The target was the type I-E CRISPR-associated protein Cas6/Cse3/CasE from Bifidobacterium.

Target sequence: MPLFTRVTLNPVNPDVRKVLRSPEAIHAVVNAATSGSSRPLWRLDGDRLYIVSDQLDTDRLEARLGKPIINTLDYQPFLDKLQNGETRRFALTATPVISKDGKRTPLRTPTGMHQWAERKLIQTGACLDALDILDVHATQFNRQGRKLTFHTVEYTGVLTVTDRDKLTHAMLAGIGHGKAYGLGLMLLF

Starting minibinder sequence: METKKEILEKLVKVFEKYSPELAKEIPDDNTVEEVEDIFYEFLKIMITIDDMFDAILLLQQLYEVNQ

Predicted complex (target, then binder):
Amino acid sequence: MPLFTRVTLNPVNPDVRKVLRSPEAIHAVVNAATSGSSRPLWRLDGDRLYIVSDQLDTDRLEARLGKPIINTLDYQPFLDKLQNGETRRFALTATPVISKDGKRTPLRTPTGMHQWAERKLIQTGACLDALDILDVHATQFNRQGRKLTFHTVEYTGVLTVTDRDKLTHAMLAGIGHGKAYGLGLMLLF
Amino acid sequence: METKKEILEKLVKVFEKYSPELAKEIPDDNTVEEVEDIFYEFLKIMITIDDMFDAILLLQQLYEVNQ
Repeated sequence: MPLFTRVTLNPVNPDVRKVLRSPEAIHAVVNAATSGSSRPLWRLDGDRLYIVSDQLDTDRLEARLGKPIINTLDYQPFLDKLQNGETRRFALTATPVISKDGKRTPLRTPTGMHQWAERKLIQTGACLDALDILDVHATQFNRQGRKLTFHTVEYTGVLTVTDRDKLTHAMLAGIGHGKAYGLGLMLLF
Repeated sequence: METKKEILEKLVKVFEKYSPELAKEIPDDNTVEEVEDIFYEFLKIMITIDDMFDAILLLQQLYEVNQ
């Protein structure tokens, strides 16, 4: 049963500020709270942390995030109502790359970033109707003393659903790389 | 514990942002299934993830108190 959780954070709380400074800290909090879940997804929008996971331990969220407001939904009924031919707004923060000679190469041009989103939507059961790129930045993550850098693109736009089973599967599995680091969670609205 | 009426009033407030006319079609005496049908028409026109989340949360709370 997929859970959809909204964590409303107090951004002036010192524990919250410490976690929000880095994606690796957010990853650690989310991973601890979703232990036993196969690949939780998350997205940070201001003081809202959205989590999609198989399970959630609210005590572990509260241990690291002070006293946030936590609301958890069963996501399945919402996903079940999605229909082919339907038009929805979407948000996706992702790392657009192309595989070339066994290496991942970031797509840094506006055309490359647009074509990446278009291909990913087609592959996951949607057709891109309109696309805006809200931000492009580097997301840096320290793991085991190594610095990982993701070329990060914040997408919003409009899609038409072409294969709802594929699209709902992709929404739960994540789109592209960096899922543990807050990338690849597509939200429809 | 919130009542059905209180939950519907909150849901109407979320929906009024998008369509006051459609929000007025949610009277207190609707079944949960009738509210759900109207709800999914609003989901097609909502603009923010936060409002979408609030609306889904309130619908699930409505099902819970209707048990």

All structures were computer models, and every effect on binding was predicted from them rather than measured.

## Variant 1

Three substitutions in the binder's fourth helix, I to M at position 49, D to E at 50 and F to W at 53, gave a large loss of predicted affinity. In the starting template, F53 lay against target F4, T5, R6, Y50, N71 and L73, while D50 formed salt bridges with target R6 and R48. The variant could not be placed reliably on the target. Larger side chains may have fitted these strands poorly, although no single substitution could be blamed.

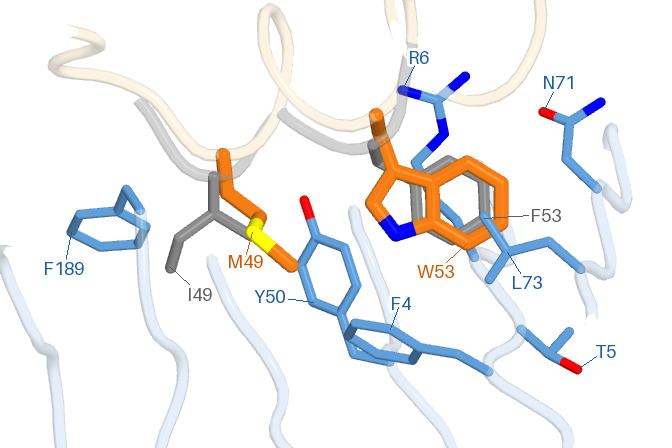
F to W at 53 and I to M at 49, with old side chains gray, new ones orange, and target residues including F4, Y50 and F189 blue. Only one of the repeated predictions is pictured each time, with dashes for its possible hydrogen bonds; the text goes by what most predictions agree on, which may be fewer bonds.

## Variant 2

When I to Y at loop position 47 and F to Q at 53 were introduced into the template, predicted binding was greatly weakened. Binder I47 had only grazed target R89 and F189, so the likelier cause was the exchange of a well-packed ring at 53 for a polar amide. No dependable complex emerged.

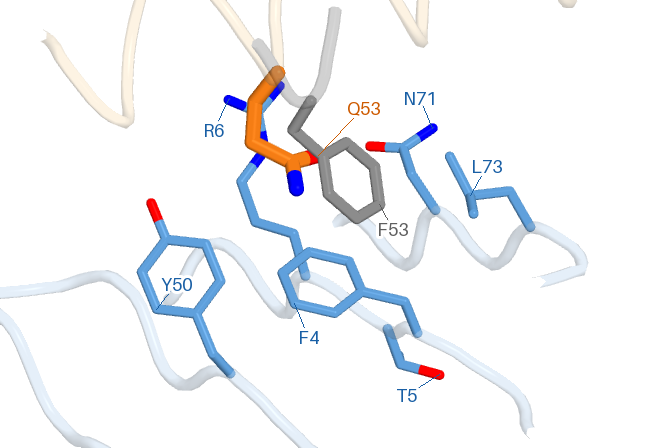
F to Q at 53, beside target F4, R6, Y50 and L73.

## Variant 3

M to V at position 46 and I to T at 47 were predicted to leave the binder holding the target more tightly. In the binder's loop, V46 brushed target R89 and F189 as methionine had, but T47 now rested against R89. The smaller, polar threonine may have suited that charged neighbor better. This variant became the template.

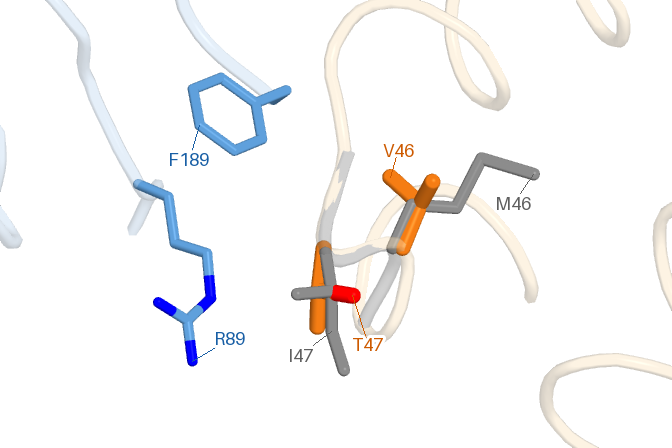
M to V at 46 and I to T at 47, near target R89 and F189.

## Variant 4

A variant with D to R at position 50, F to A at 53 and D to T at 54 was built from the new template. It was computed to be much the weaker binder, with no trustworthy placement. The template's D50 and D54 had both paired with target R6. The substitutions removed both negative charges and the neighboring ring, and the added arginine probably repelled target R6 and R48.

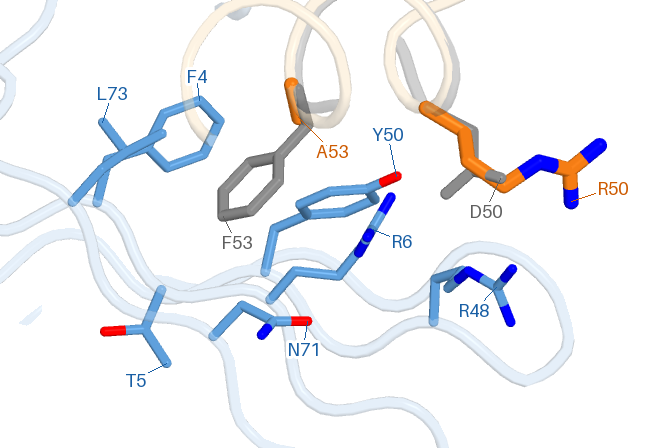
F to A at 53 and D to R at 50, overlaid on the template's pose near target R6, R48 and Y50.

## Variant 5

Under D to L at position 50, F to M at 53 and D to A at 54, modelled binding was far worse. Again no convincing complex formed, this time without any added positive charge. Hydrophobic side chains apparently could not replace the binder's combination of salt bridges and aromatic packing.

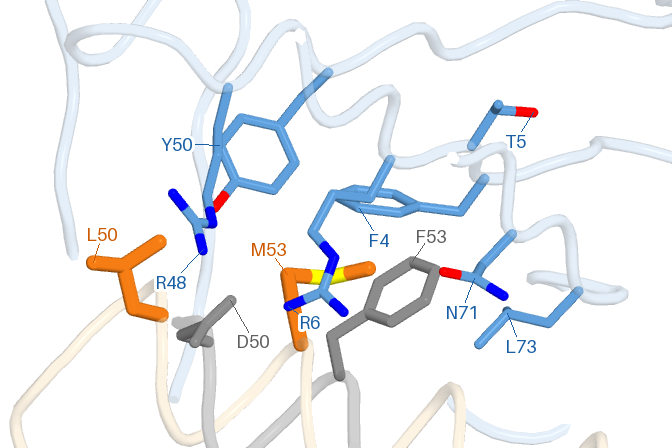
F to M at 53 and D to L at 50, with target R6, R48, Y50 and L73.

## Variant 6

Y to S at position 40 with F to Y at 53 gave about the same predicted affinity, and the template was kept. In the binder's third helix, S40 lost tyrosine's contact with target K81. Binder Y53 preserved the phenylalanine's packing and added hydrogen bonds to the backbone of target F4, R6 and N71. Either both substitutions were nearly neutral or their effects cancelled.

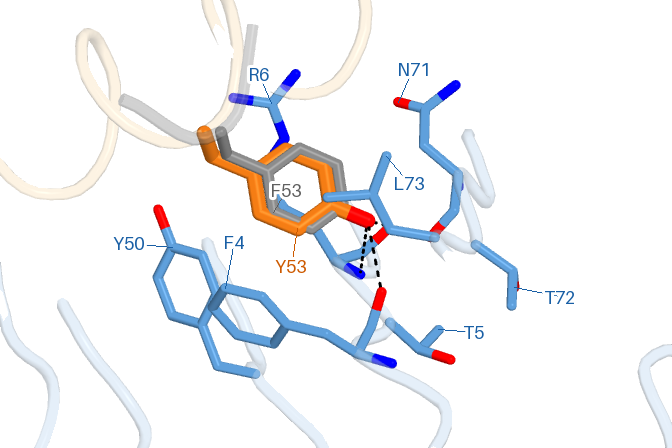
F to Y at 53, among target F4, R6, Y50 and N71.

## Variant 7

When T to V at loop position 48 and M to V at 52 were introduced, predicted binding was weakened. Binder V48 packed against target F189, which threonine had only skimmed. In the fourth helix, V52 kept target F78 and gained L73 but lost F4 and F189, and the binder sat differently. Short, branched valine may have lacked the reach needed at 52.

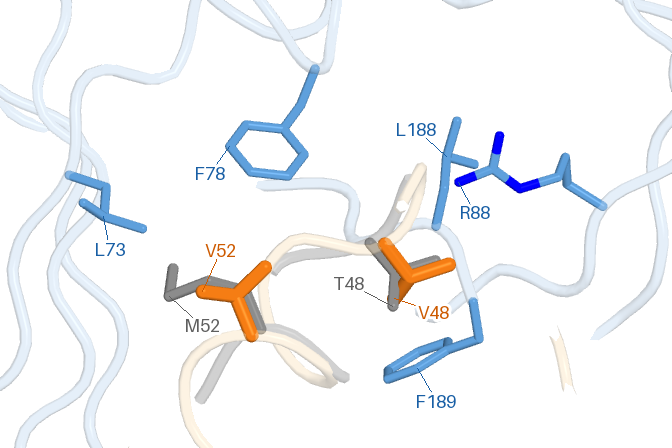
M to V at 52 and T to V at 48, with the template overlaid on the new pose near target L73, F78 and F189.

## Variant 8

Y to V at position 40 and I to M at 49 were expected to leave binding about as tight, and neither was retained. Binder V40 lost contact with target K81, which instead formed a salt bridge with binder E36. M49 kept isoleucine's contacts with target Y50, L187 and F189 and added F4, but binder M52 lost target F4 and binder F53 lost target Y50. Gains and losses seemingly balanced.

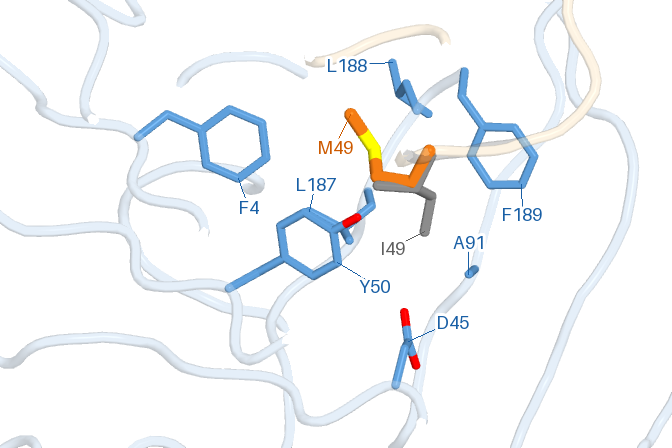
I to M at 49, beside target F4, Y50, L187 and F189.

## Variant 9

The variant carrying Y to I at position 40 and F to L at 53 was predicted to be a far weaker binder than the template. I40 lost target K81, and L53 lost target T5 and Y50. The binder shifted, gaining backbone hydrogen bonds to target K81 and R88 but losing the packing of its own I49. Because other replacements at 40 had been tolerated, the missing ring at 53 was the likelier cause.

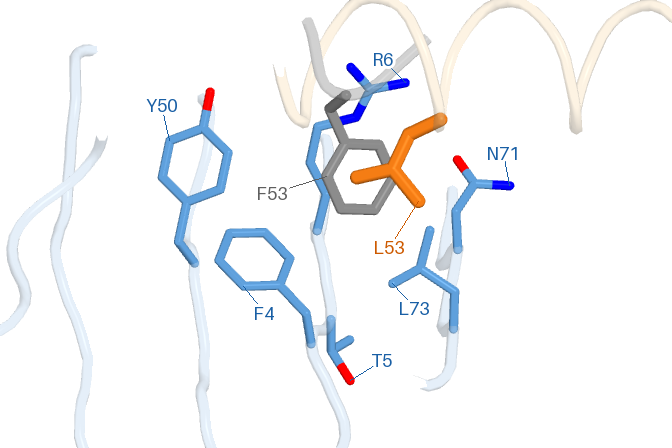
F to L at 53, with target F4, T5, Y50 and L73.

## Variant 10

Under Y to D at position 40, T to E at 48 and F to K at 53, computed binding was far worse. No reliable arrangement was found, so the new contacts were unknown. Placing a charged lysine where the binder's ring had met target F4, Y50 and L73 was plausibly the most costly change.

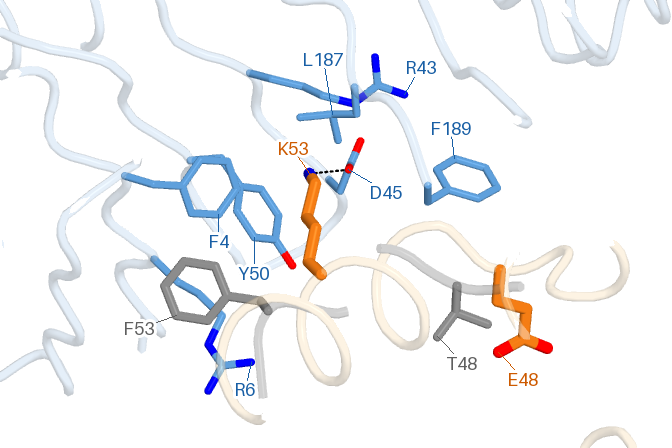
F to K at 53 and T to E at 48, near target F4, R6, Y50 and F189.

## Variant 11

Y to K at position 40, I to T at 49 and M to L at 52 produced a gain in predicted affinity. Yet each position lost target contacts: K40 left K81, T49 kept Y50 and L187 but not F189, and L52 kept only F189. Elsewhere, binder E36 formed a salt bridge with target K81, binder F39 met target F78, and binder L43 made a backbone hydrogen bond to target R89. The benefit may therefore have come from a resettling of the third helix. All three substitutions entered the template.

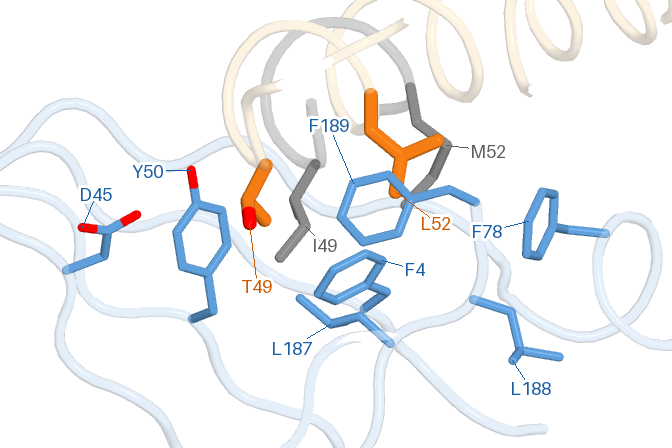
I to T at 49 and M to L at 52, with target Y50, F78, L187 and F189.

## Variant 12

When E to Y at position 36 and T to M at 49 were introduced into this template, modelled binding was weakened. Binder Y36 lay against target K81 but could not reproduce glutamate's salt bridge. M49 touched the same target residues as threonine, while binder D50 lost its packing against target R6. Since methionine at 49 had been tolerated earlier, the lost charge pair was a plausible cause.

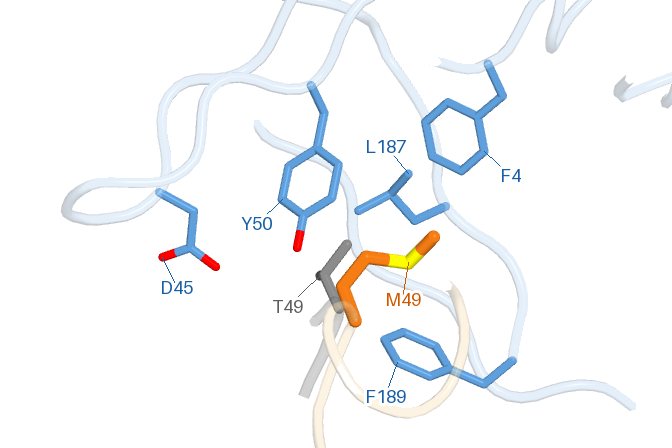
T to M at 49, beside target Y50 and L187.

## Variant 13

L to Y at position 52 and F to L at 53 were predicted to leave the binder attached far less tightly. The template's L52 had rested on target F189, but the variant had no well-defined position. Leucine at 53 again accompanied a large loss, although the bulky tyrosine may have contributed.

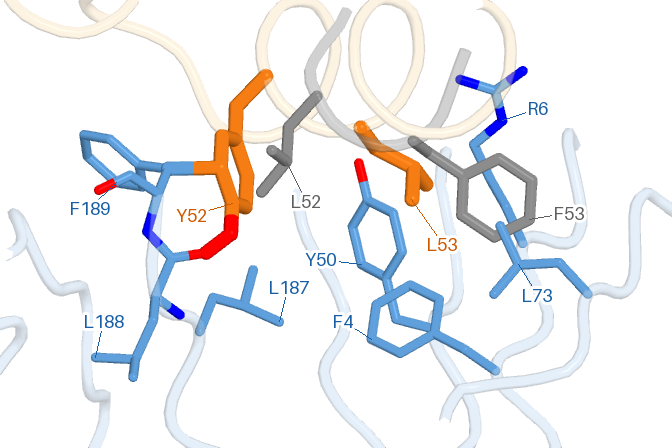
F to L at 53 and L to Y at 52, near target F4, Y50, L73 and F189.

## Variant 14

A variant with E to L at position 2 and D to L at 50 was built next. It was computed to be much the weaker binder and could not be placed with certainty. Binder E2, in a loop, had made no lasting target contact, whereas D50 had paired with target R6 and R48 and hydrogen-bonded to target Y50. This pointed to the aspartate as important even with binder F53 intact.

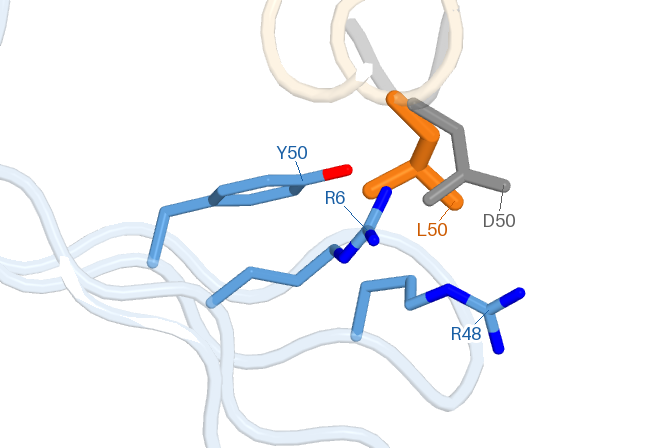
D to L at 50, overlaid on the template's pose beside target R6, R48 and Y50.

## Variant 15

Under K to Y at position 40 and I to M at 56, predicted binding was better. The restored Y40 again met target K81. In the fourth helix, M56 kept isoleucine's contacts with target L73 and F78 and also reached F4 and Y75, while binder L59 gained target F78. Long, flexible methionine probably filled this hydrophobic patch more fully, though its effect was not isolated. Both substitutions were carried forward.

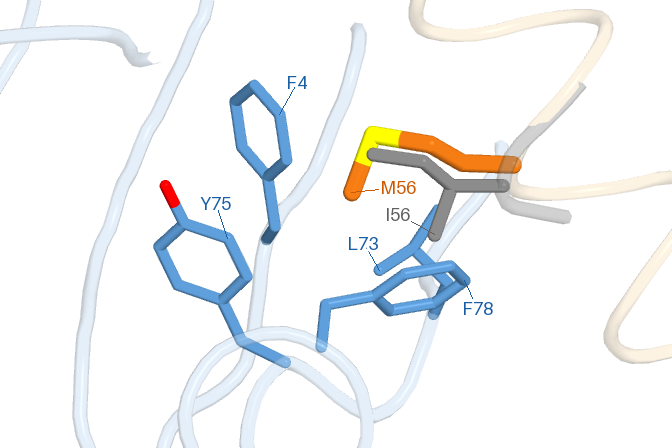
I to M at 56, among target F4, L73, Y75 and F78.

## Variant 16

M to L at position 56 with L to F at 59 brought a loss of predicted affinity. Binder L56 retained target F4 and F78 but lost L73 and Y75, and F59, a turn along the helix, no longer held F78. Both positions remained hydrophobic, suggesting that shape and reach mattered here.

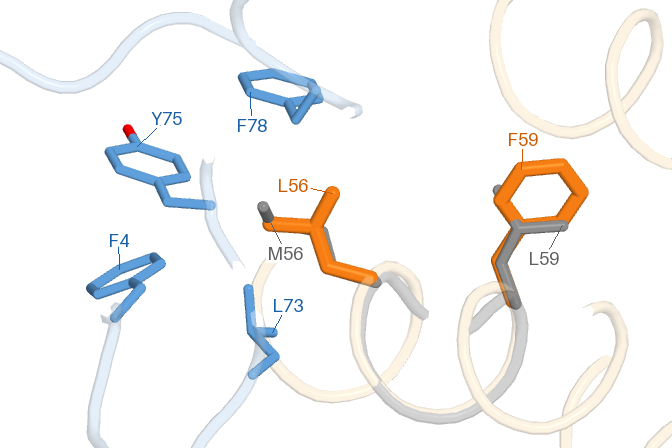
M to L at 56 and L to F at 59, with target F4, L73, Y75 and F78.

## The final design

Variant 15 was the best design overall and was predicted to bind far better than the start. It carried M to V at position 46, I to T at 47, I to T at 49, M to L at 52 and I to M at 56.

Final sequence: METKKEILEKLVKVFEKYSPELAKEIPDDNTVEEVEDIFYEFLKIVTTTDDLFDAMLLLQQLYEVNQ

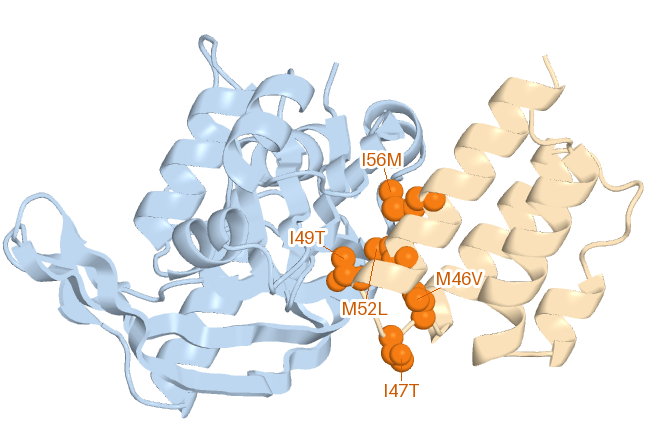
The final complex, with the target pale blue, the binder pale orange and side chains that differ from the start as orange spheres.

The predictions favored an interface carried by the binder's fourth helix. At its center was phenylalanine at 53, with tyrosine apparently tolerated, flanked by aspartates at 50, facing target R6 and R48, and at 54, facing R6. Methionine at 56 and leucine at 59 covered the hydrophobic patch around target F78. Valine at 46, threonines at 47 and 49, and leucine at 52 were favored in combination along target R89, Y50, L187 and F189. Position 40 was more permissive.

The predictions disfavored every variant that removed the aspartate at 50 or put tryptophan or a nonaromatic residue at 53. Valine or tyrosine at 52, tyrosine at 36, and leucine at 56 paired with phenylalanine at 59 also appeared best avoided, although each was tested only alongside another substitution.